# Exploring a minibinder for a YwqK family antitoxin

The target is the toxin-antitoxin system YwqK family antitoxin from a Flavobacteriales bacterium.

Target sequence: MFAYDSRHKIIIGIAIMVWAAWHFFLRGPVQDHYPNGQVKRSGGQVNDLNQGLWTWYHENGRKQMEGRFDKGEREGTWLTFSTDGDTLTKAEYVDDRLNGPYVEYGPGNRVLRTLVYSNDHPVGPTGERPTPAPGPGPGPR

Starting binder: MPSEADLRLFAVNFAVNGDDGDLDLFEEASPRFRALGVEDAKRLRRRYKTAEELFDALLAYYRSR

In silico complex, binder last:
Amino acid sequence: MFAYDSRHKIIIGIAIMVWAAWHFFLRGPVQDHYPNGQVKRSGGQVNDLNQGLWTWYHENGRKQMEGRFDKGEREGTWLTFSTDGDTLTKAEYVDDRLNGPYVEYGPGNRVLRTLVYSNDHPVGPTGERPTPAPGPGPGPR
Amino acid sequence: MPSEADLRLFAVNFAVNGDDGDLDLFEEASPRFRALGVEDAKRLRRRYKTAEELFDALLAYYRSR
Repeated sequence: MFAYDSRHKIIIGIAIMVWAAWHFFLRGPVQDHYPNGQVKRSGGQVNDLNQGLWTWYHENGRKQMEGRFDKGEREGTWLTFSTDGDTLTKAEYVDDRLNGPYVEYGPGNRVLRTLVYSNDHPVGPTGERPTPAPGPGPGPR
Repeated sequence: MPSEADLRLFAVNFAVNGDDGDLDLFEEASPRFRALGVEDAKRLRRRYKTAEELFDALLAYYRSR
């Protein structure tokens, strides 16, 4: 019973400070939820701009999209996913513009398509493209 | 207006994952997606089943505006 009442108060004080730091500095970022209670999105903000890692989720709790912001602009690697957890796209951004590889995936993470962009423009042969016809795509024009 | 690259990324995700409230995540990722008409994108998705067809349709639609 002898003891260290001051140690008890110190331990309680440390616990309060750890709890406060967790809630104000280390606690999770902005979160929204689906009506079923699952996390819909999670990320931080600085001056009302998205900052750092942001993750969006499907209703089943699996990731839907993930990437980093710098001052509200997409920066670095961005990933999107199917409801089954398969990767759909991987893209590289600089200042909210696609700059680097863009990869589309199929089931089992098979690469279906790789394109390279520079500042949102596809990297291609020199010169202009007088016709807007894409490669061997099937879509109507 | 989103770039061709962003339209391609959107089309892949929209074709695979569907059109529920997930469209607002793209607007949160970049304000450039605000010009994308959600109702028009939903209409095109009903008509075009593959991501490539949807991308081509989106691109043609927004270039004609």

All structures and outcomes here are computed predictions, untested by experiment.

## Variant 1

Q: The starting binder is the first template, the design to beat. What happens with aspartate in place of its Glu28, tyrosine in place of Phe55 and lysine in place of Leu59? Only Glu28 steadily contacts the target, pairing with Arg41 and resting on Trp56.

A: Computed binding goes down. Asp28 keeps those contacts and adds hydrogen bonds to target Asn50 and Trp56, but bonds to target Thr83 and Asp96 disappear. The contacts do not reveal which change is responsible.

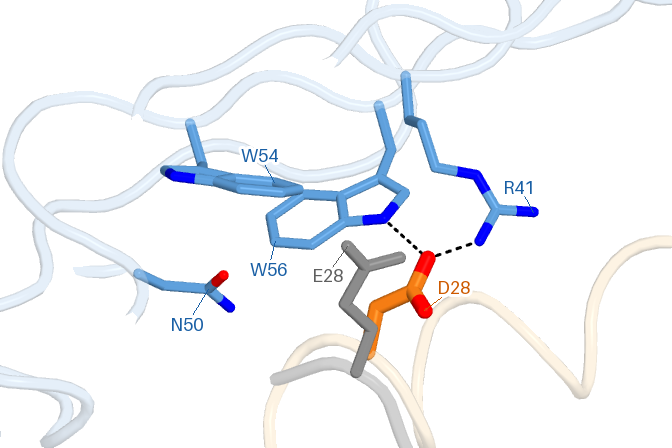
Aspartate (orange) in place of Glu28 (gray), with target Arg41, Asn50 and Trp56 (blue). These views use one predicted model apiece and draw its polar contacts as dashes; the description keeps to bonds found in a majority of the models.

## Variant 2

Q: Binder Ala5 lies against target Leu98 and Tyr117, Leu9 meets target Tyr102, and Phe26 grazes target Met65. What follows from arginine in place of Ala5, lysine in place of Leu9 and tyrosine in place of Phe26?

A: Predicted affinity falls sharply, and no reliable binding arrangement emerges. Long, charged side chains probably suit this hydrophobic patch poorly.

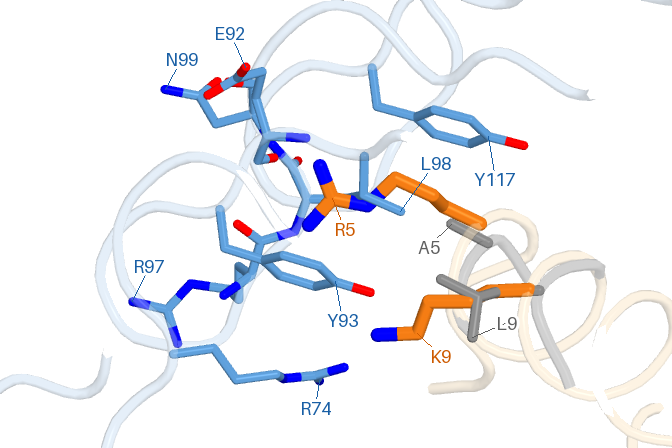
Binder Lys9 and Arg5, overlaid on the template's pose, with target Tyr93, Leu98 and Tyr117.

## Variant 3

Q: How does the binder fare with histidine in place of Asn17, serine in place of Asp22 and phenylalanine in place of Glu28? On the target, the originals respectively bond to the backbone of Phe81 and Thr83, to Gln64 and to Arg41.

A: The combination is predicted to be very harmful, leaving the binder's position uncertain. Disturbing several polar anchors at once is a plausible cause.

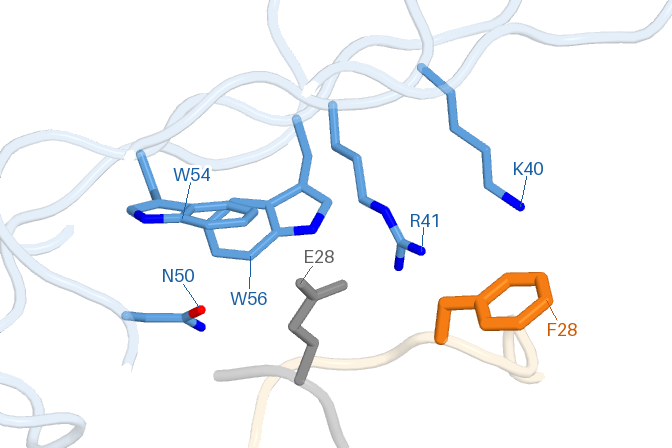
Binder Phe28, overlaid on the template's pose, with target Arg41 and Trp56.

## Variant 4

Q: The binder's second helix takes leucine in place of Asp24, serine in place of Leu25 and methionine in place of Glu28. Asp24 brushes target Lys40, Leu25 covers target Trp56, Gln64 and Met65, and Glu28 pairs with target Arg41. What results?

A: Computed binding goes down steeply. Leu24 gains nothing, while Ser25 touches target Trp56 and hydrogen-bonds to Gln64. Neutral Met28 still meets target Arg41 but cannot form the salt bridge, a likely part of the cost.

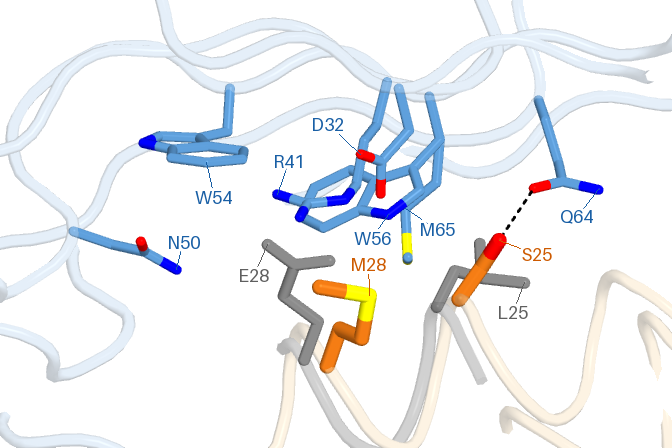
Binder Met28 and Ser25 with target Arg41, Trp56 and Gln64.

## Variant 5

Q: What about phenylalanine in place of Leu25, lysine in place of Glu28 and glycine in place of Arg47? Leu25 and Glu28 both touch target Trp56, while Arg47, in the fourth helix, has no steady target partner.

A: These changes are predicted to diminish binding greatly, with no dependable complex. Lys28 may repel target Arg41, and glycine may loosen its helix.

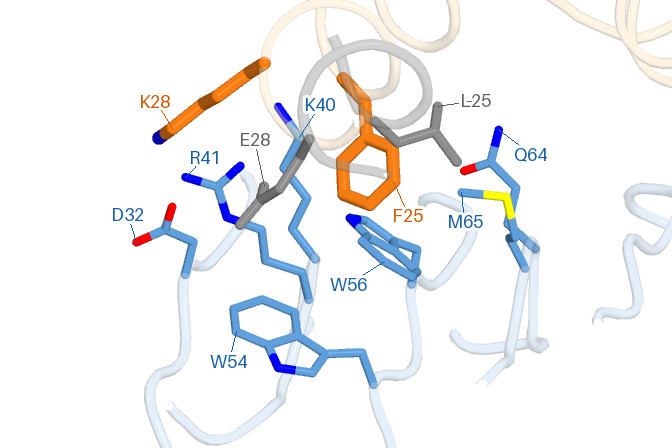
Binder Phe25 and Lys28, overlaid on the template's pose, with target Arg41 and Trp56.

## Variant 6

Q: Binder Leu9 touches target Tyr102, Glu28 pairs with target Arg41, and Arg32 bonds to target Asp96 and Asp120. What comes of tyrosine in place of Leu9, proline in place of Glu28 and lysine in place of Arg32?

A: Predicted affinity falls a long way, and the binder sits differently. Tyr9 now meets target Met65, Arg74 and Trp78, Pro28 has no steady contact, and Lys32 lacks the bridge to target Asp120. The bulky ring and helix-straining proline may both disfavor the original fit.

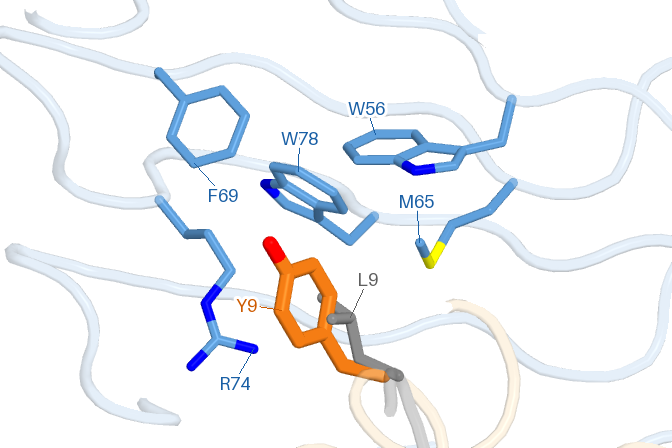
Binder Tyr9 with target Met65, Arg74 and Trp78, the template overlaid on the variant's pose.

## Variant 7

Q: Suppose the binder has threonine in place of Ser3, proline in place of Val12 and arginine in place of Asn17. Ser3 touches target Asp120, Val12 rests on target Thr89 and Glu104, and Asn17 bonds to the target's backbone. How does binding respond?

A: A large loss is predicted, and the binder cannot be placed with confidence. Proline lacks a backbone amide hydrogen and probably disrupts the first helix.

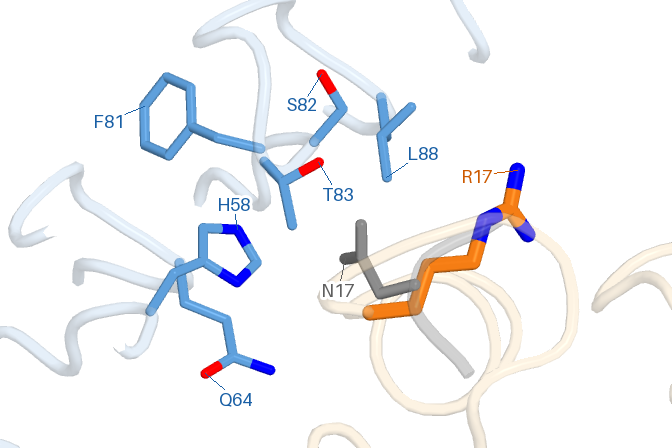
Binder Arg17, overlaid on the template's pose, with target Phe81, Ser82 and Thr83.

## Variant 8

Q: What is the effect of proline in place of Ala5, phenylalanine in place of Asp6 and alanine in place of Glu53? Ala5 contacts target Leu98 and Tyr117, Asp6 bonds to target Arg74 and Tyr93, and Glu53 has no lasting target contact.

A: Computed binding goes far down, with no trustworthy arrangement. Phenylalanine cannot reproduce aspartate's salt bridge or hydrogen bond, which may matter, though proline could contribute too.

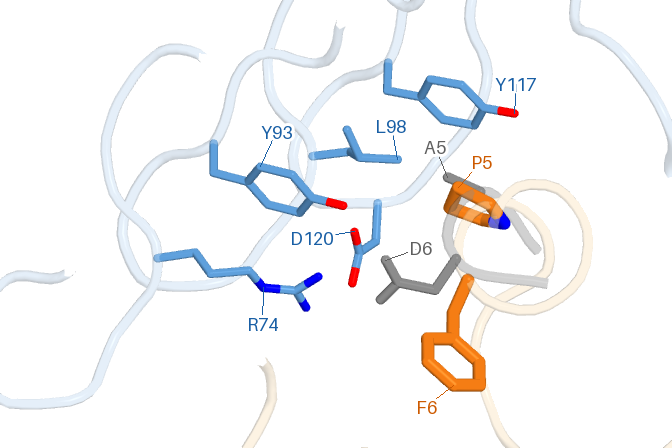
Binder Pro5 and Phe6 with target Arg74, Tyr93 and Leu98.

## Variant 9

Q: Binder Leu25 covers target Trp56, Gln64 and Met65, while Glu28 and Glu52 pair with target Arg41 and Arg113. What happens with alanine in place of Leu25 and aspartate in place of both Glu28 and Glu52?

A: Predicted affinity rises, and this becomes the template. Both salt bridges survive, Ala25 touches target Trp56, and Asp28 hydrogen-bonds to it. The backbone of binder Gly21 gains a bond to target Gln64. Shorter side chains may let the second helix settle closer, although no single change can be credited.

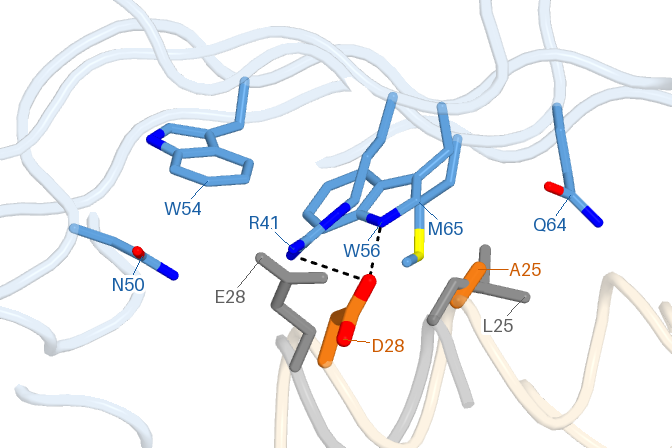
Binder Asp28 and Ala25 with target Arg41, Trp56 and Gln64.

## Variant 10

Q: How does the new template respond to leucine in place of Arg8, serine in place of Phe26 and lysine in place of Ala29? Arg8 lies along target Tyr102 and Leu115, Phe26 against target Met65, and Ala29 against target Trp56 and Trp78.

A: The set is predicted to be highly harmful and yields no credible complex. Lysine probably crowds the tryptophans, while serine would give up hydrophobic contact.

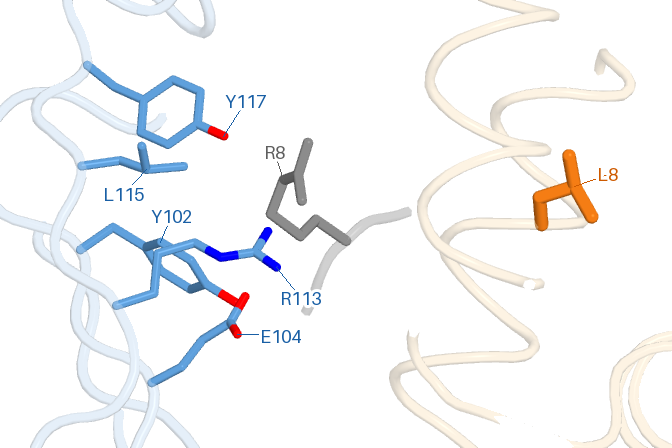
Binder Leu8, overlaid on the template's pose, with target Tyr102, Glu104 and Leu115.

## Variant 11

Q: Binder Leu9 now touches target Thr89, Ala91, Leu98 and Tyr102, while Phe55 and Leu59, in the binder's fifth helix, lack steady target contacts. What follows from isoleucine in place of Leu9, tyrosine in place of Phe55 and lysine in place of Leu59?

A: Together they are predicted to boost binding, and all three enter the template. Ile9 keeps target Thr89, Leu98 and Tyr102, and binder Ala5 reaches target Asp120. These small shifts do not clearly explain the gain. Tyr55 and Lys59 also appear in variant 1, so their value may depend on the accompanying changes.

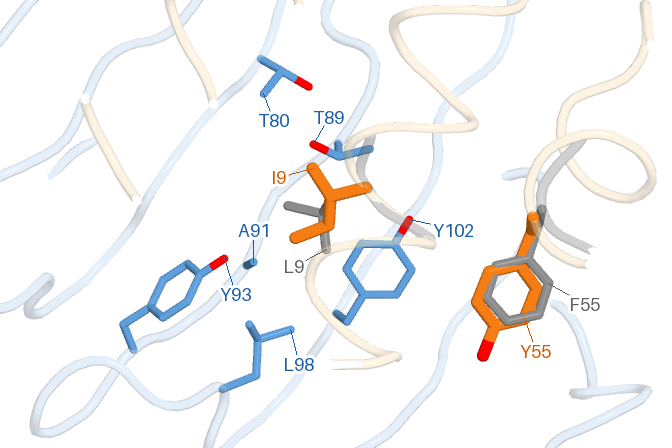
Binder Ile9 and Tyr55 with target Thr89, Leu98 and Tyr102.

## Variant 12

Q: What results from arginine in place of Ala5, tyrosine in place of Asp19 and glutamate in place of Ala29? Ala5 meets target Leu98, Tyr117 and Asp120, loop residue Asp19 has no steady target partner, and Ala29 meets target Trp56 and Trp78.

A: Computed binding goes down heavily, and the binder's placement is unresolved. Both alanines likely occupy spots ill suited to long, charged groups.

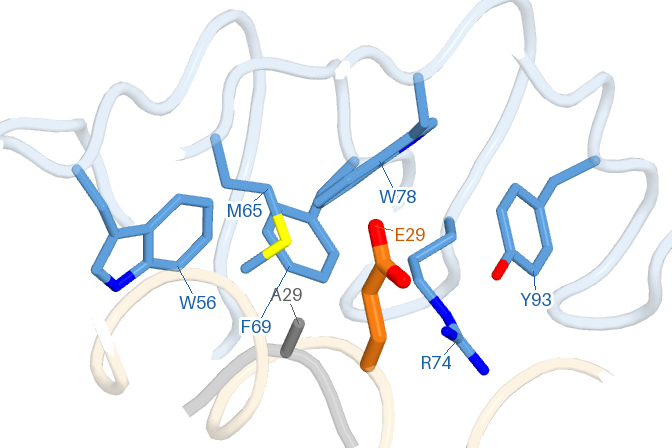
Binder Glu29, overlaid on the template's pose, with target Trp56 and Trp78.

## Variant 13

Q: Binder Asp19 makes no steady contact, Gly21 bonds through its backbone to target Gln64, and Ser30 skims target Arg74. What about glutamate in place of Asp19, serine in place of Gly21 and asparagine in place of Ser30?

A: The changes are predicted to be harmless but bring no clear gain, so the template stays. Glu19 bonds to target His58, Ser21 touches target Tyr34 and bonds to Gln64, and Asn30 rests on target Arg74. These polar contacts may merely replace interactions with water.

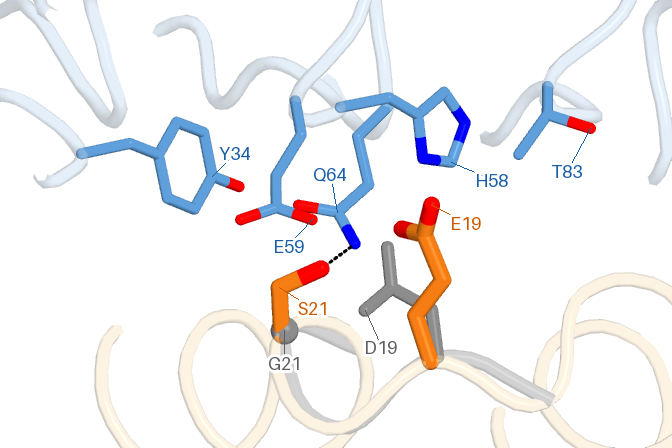
Binder Ser21 and Glu19 with target Tyr34, His58 and Gln64.

## Variant 14

Q: The binder receives serine in place of Asp6, glutamate in place of Asp24 and tyrosine in place of Phe26. Asp6 holds target Arg74 and Tyr93, Asp24 now pairs with target Lys40, and Phe26 touches target Met65. How does it fare?

A: Predicted affinity falls markedly. Glu24 and Tyr26 retain their partners, but Ser6 loses steady contact, suggesting that the missing aspartate is a major cost.

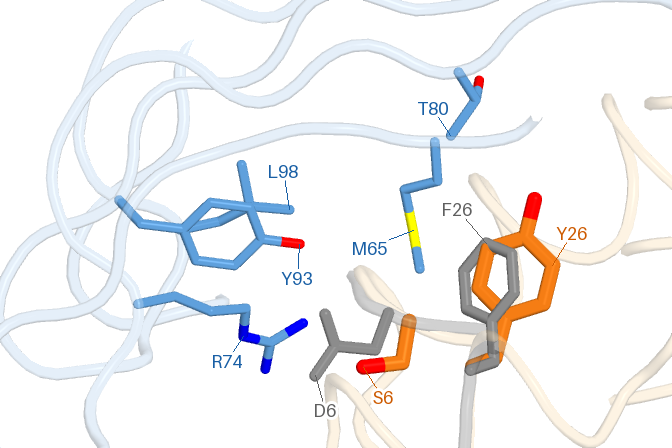
Binder Tyr26 and Ser6 with target Met65, Arg74 and Tyr93.

## Variant 15

Q: What comes of tyrosine in place of Asn17, glutamine in place of Gly21 and serine in place of Asp22? Asn17 hydrogen-bonds to the backbone of target Phe81 and Thr83, and the other two to target Gln64.

A: Computed binding goes down. Tyr17 leans on target His58 instead, while binder Gln21 and Ser22 scarcely reach target Gln64. The lost hydrogen bonds probably outweigh the new ring contact.

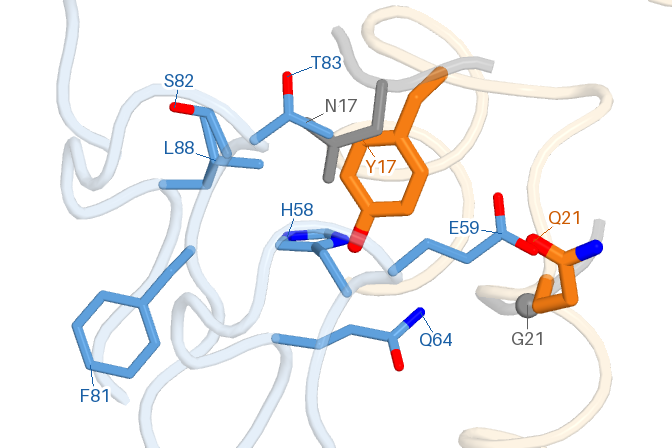
Binder Tyr17 and Gln21 with target His58, Gln64 and Thr83.

## Variant 16

Q: Binder Asp24 pairs with target Lys40, Phe26 meets target Met65, and Ala29 sits against target Trp56 and Trp78. What happens with serine in place of Asp24, tyrosine in place of Phe26 and glutamate in place of Ala29?

A: This is predicted to diminish binding severely. Glu29 gains a salt bridge to target Arg41 but leaves Trp78, Ser24 and Tyr26 lose their former partners, and binder Ile9 slips off target Thr89 and Leu98. The new charge pair apparently cannot repay the disturbed packing.

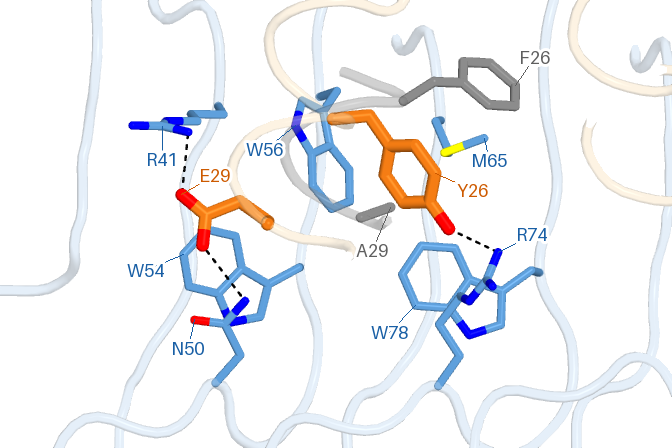
Binder Glu29 and Tyr26 with target Arg41, Trp56, Met65 and Trp78.

## Variant 17

Q: Consider glutamine in place of Ala5 and glutamate in place of both Arg8 and Asp28. Ala5 touches target Leu98, Tyr117 and Asp120, Arg8 bonds to target Glu104 and Tyr117, and Asp28 to target Arg41 and Trp56. What is the outcome?

A: There is a large fall in predicted affinity. Glu28 preserves its contacts, while Gln5 loses target Asp120. Glu8 pairs with target Arg113 but sits near the target's negative Glu104 and loses arginine's packing, probably a poor trade.

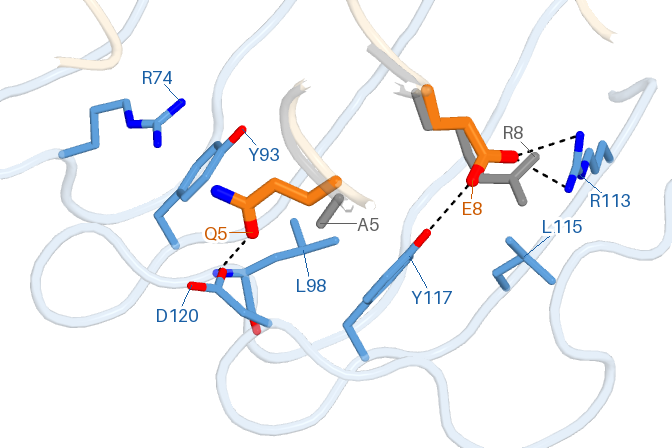
Binder Glu8 and Gln5 with target Leu98, Arg113 and Tyr117.

## Variant 18

Q: How does the binder do with leucine in place of Arg8 and methionine in place of both Ala25 and Phe26? Arg8 engages target Tyr102, Glu104, Leu115 and Tyr117, Ala25 touches target Trp56, and Phe26 touches target Met65.

A: The combination is predicted to be harmful. Met25 spreads across target Trp56, Gln64, Met65 and Thr80, but Leu8 keeps only target Tyr102, and Met26 has no steady contact. Losing arginine's bonds and the ring's packing may outweigh the extra coverage.

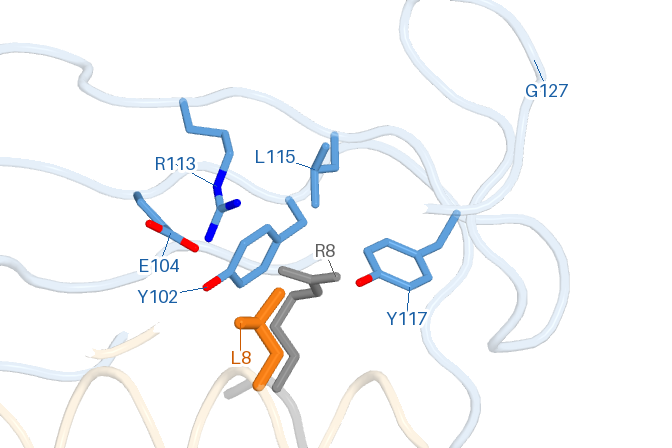
Binder Leu8 with target Tyr102, Glu104 and Tyr117.

## What this target wants from a binder

The best design is variant 11, with predicted binding far above that of the starting binder. It combines Ala25, Asp28 and Asp52 from variant 9 with Ile9, Tyr55 and Lys59.

Final binder: MPSEADLRIFAVNFAVNGDDGDLDAFEDASPRFRALGVEDAKRLRRRYKTADELYDALKAYYRSR

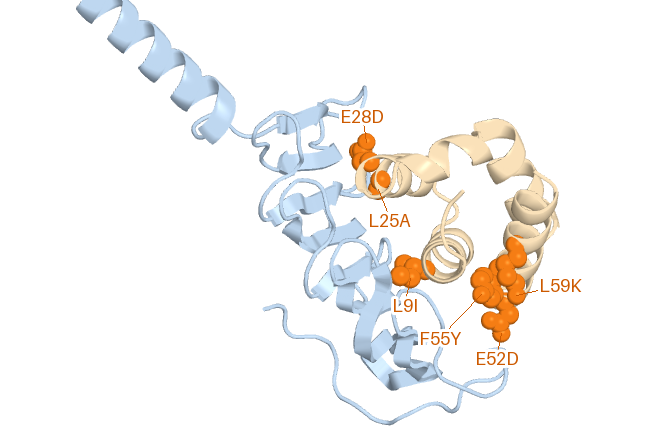
The final complex, with the target pale blue, the binder pale orange and the changed side chains as orange spheres.

Because the changes come in groups, preferences at single positions are inferences. On the binder's first helix, the predictions favor small Ala5 and aliphatic residues at 9, 12 and 16 against the target's strands. They also favor an acid at 6 for target Arg74, arginine at 8 for target Glu104 and Tyr117, and asparagines at 13 and 17 for hydrogen bonds to target Thr80 and the nearby backbone.

On the second helix, they favor alanines at 25 and 29 beside target Trp56, phenylalanine at 26 against target Met65, and aspartates at 22, 24 and 28 for target Gln64, Lys40 and Arg41. An acid at binder position 52 pairs with target Arg113.

The predictions argue against long, charged residues at binder positions 5, 9 and 29, proline within the contacting helices, and giving up established polar anchors for new contacts.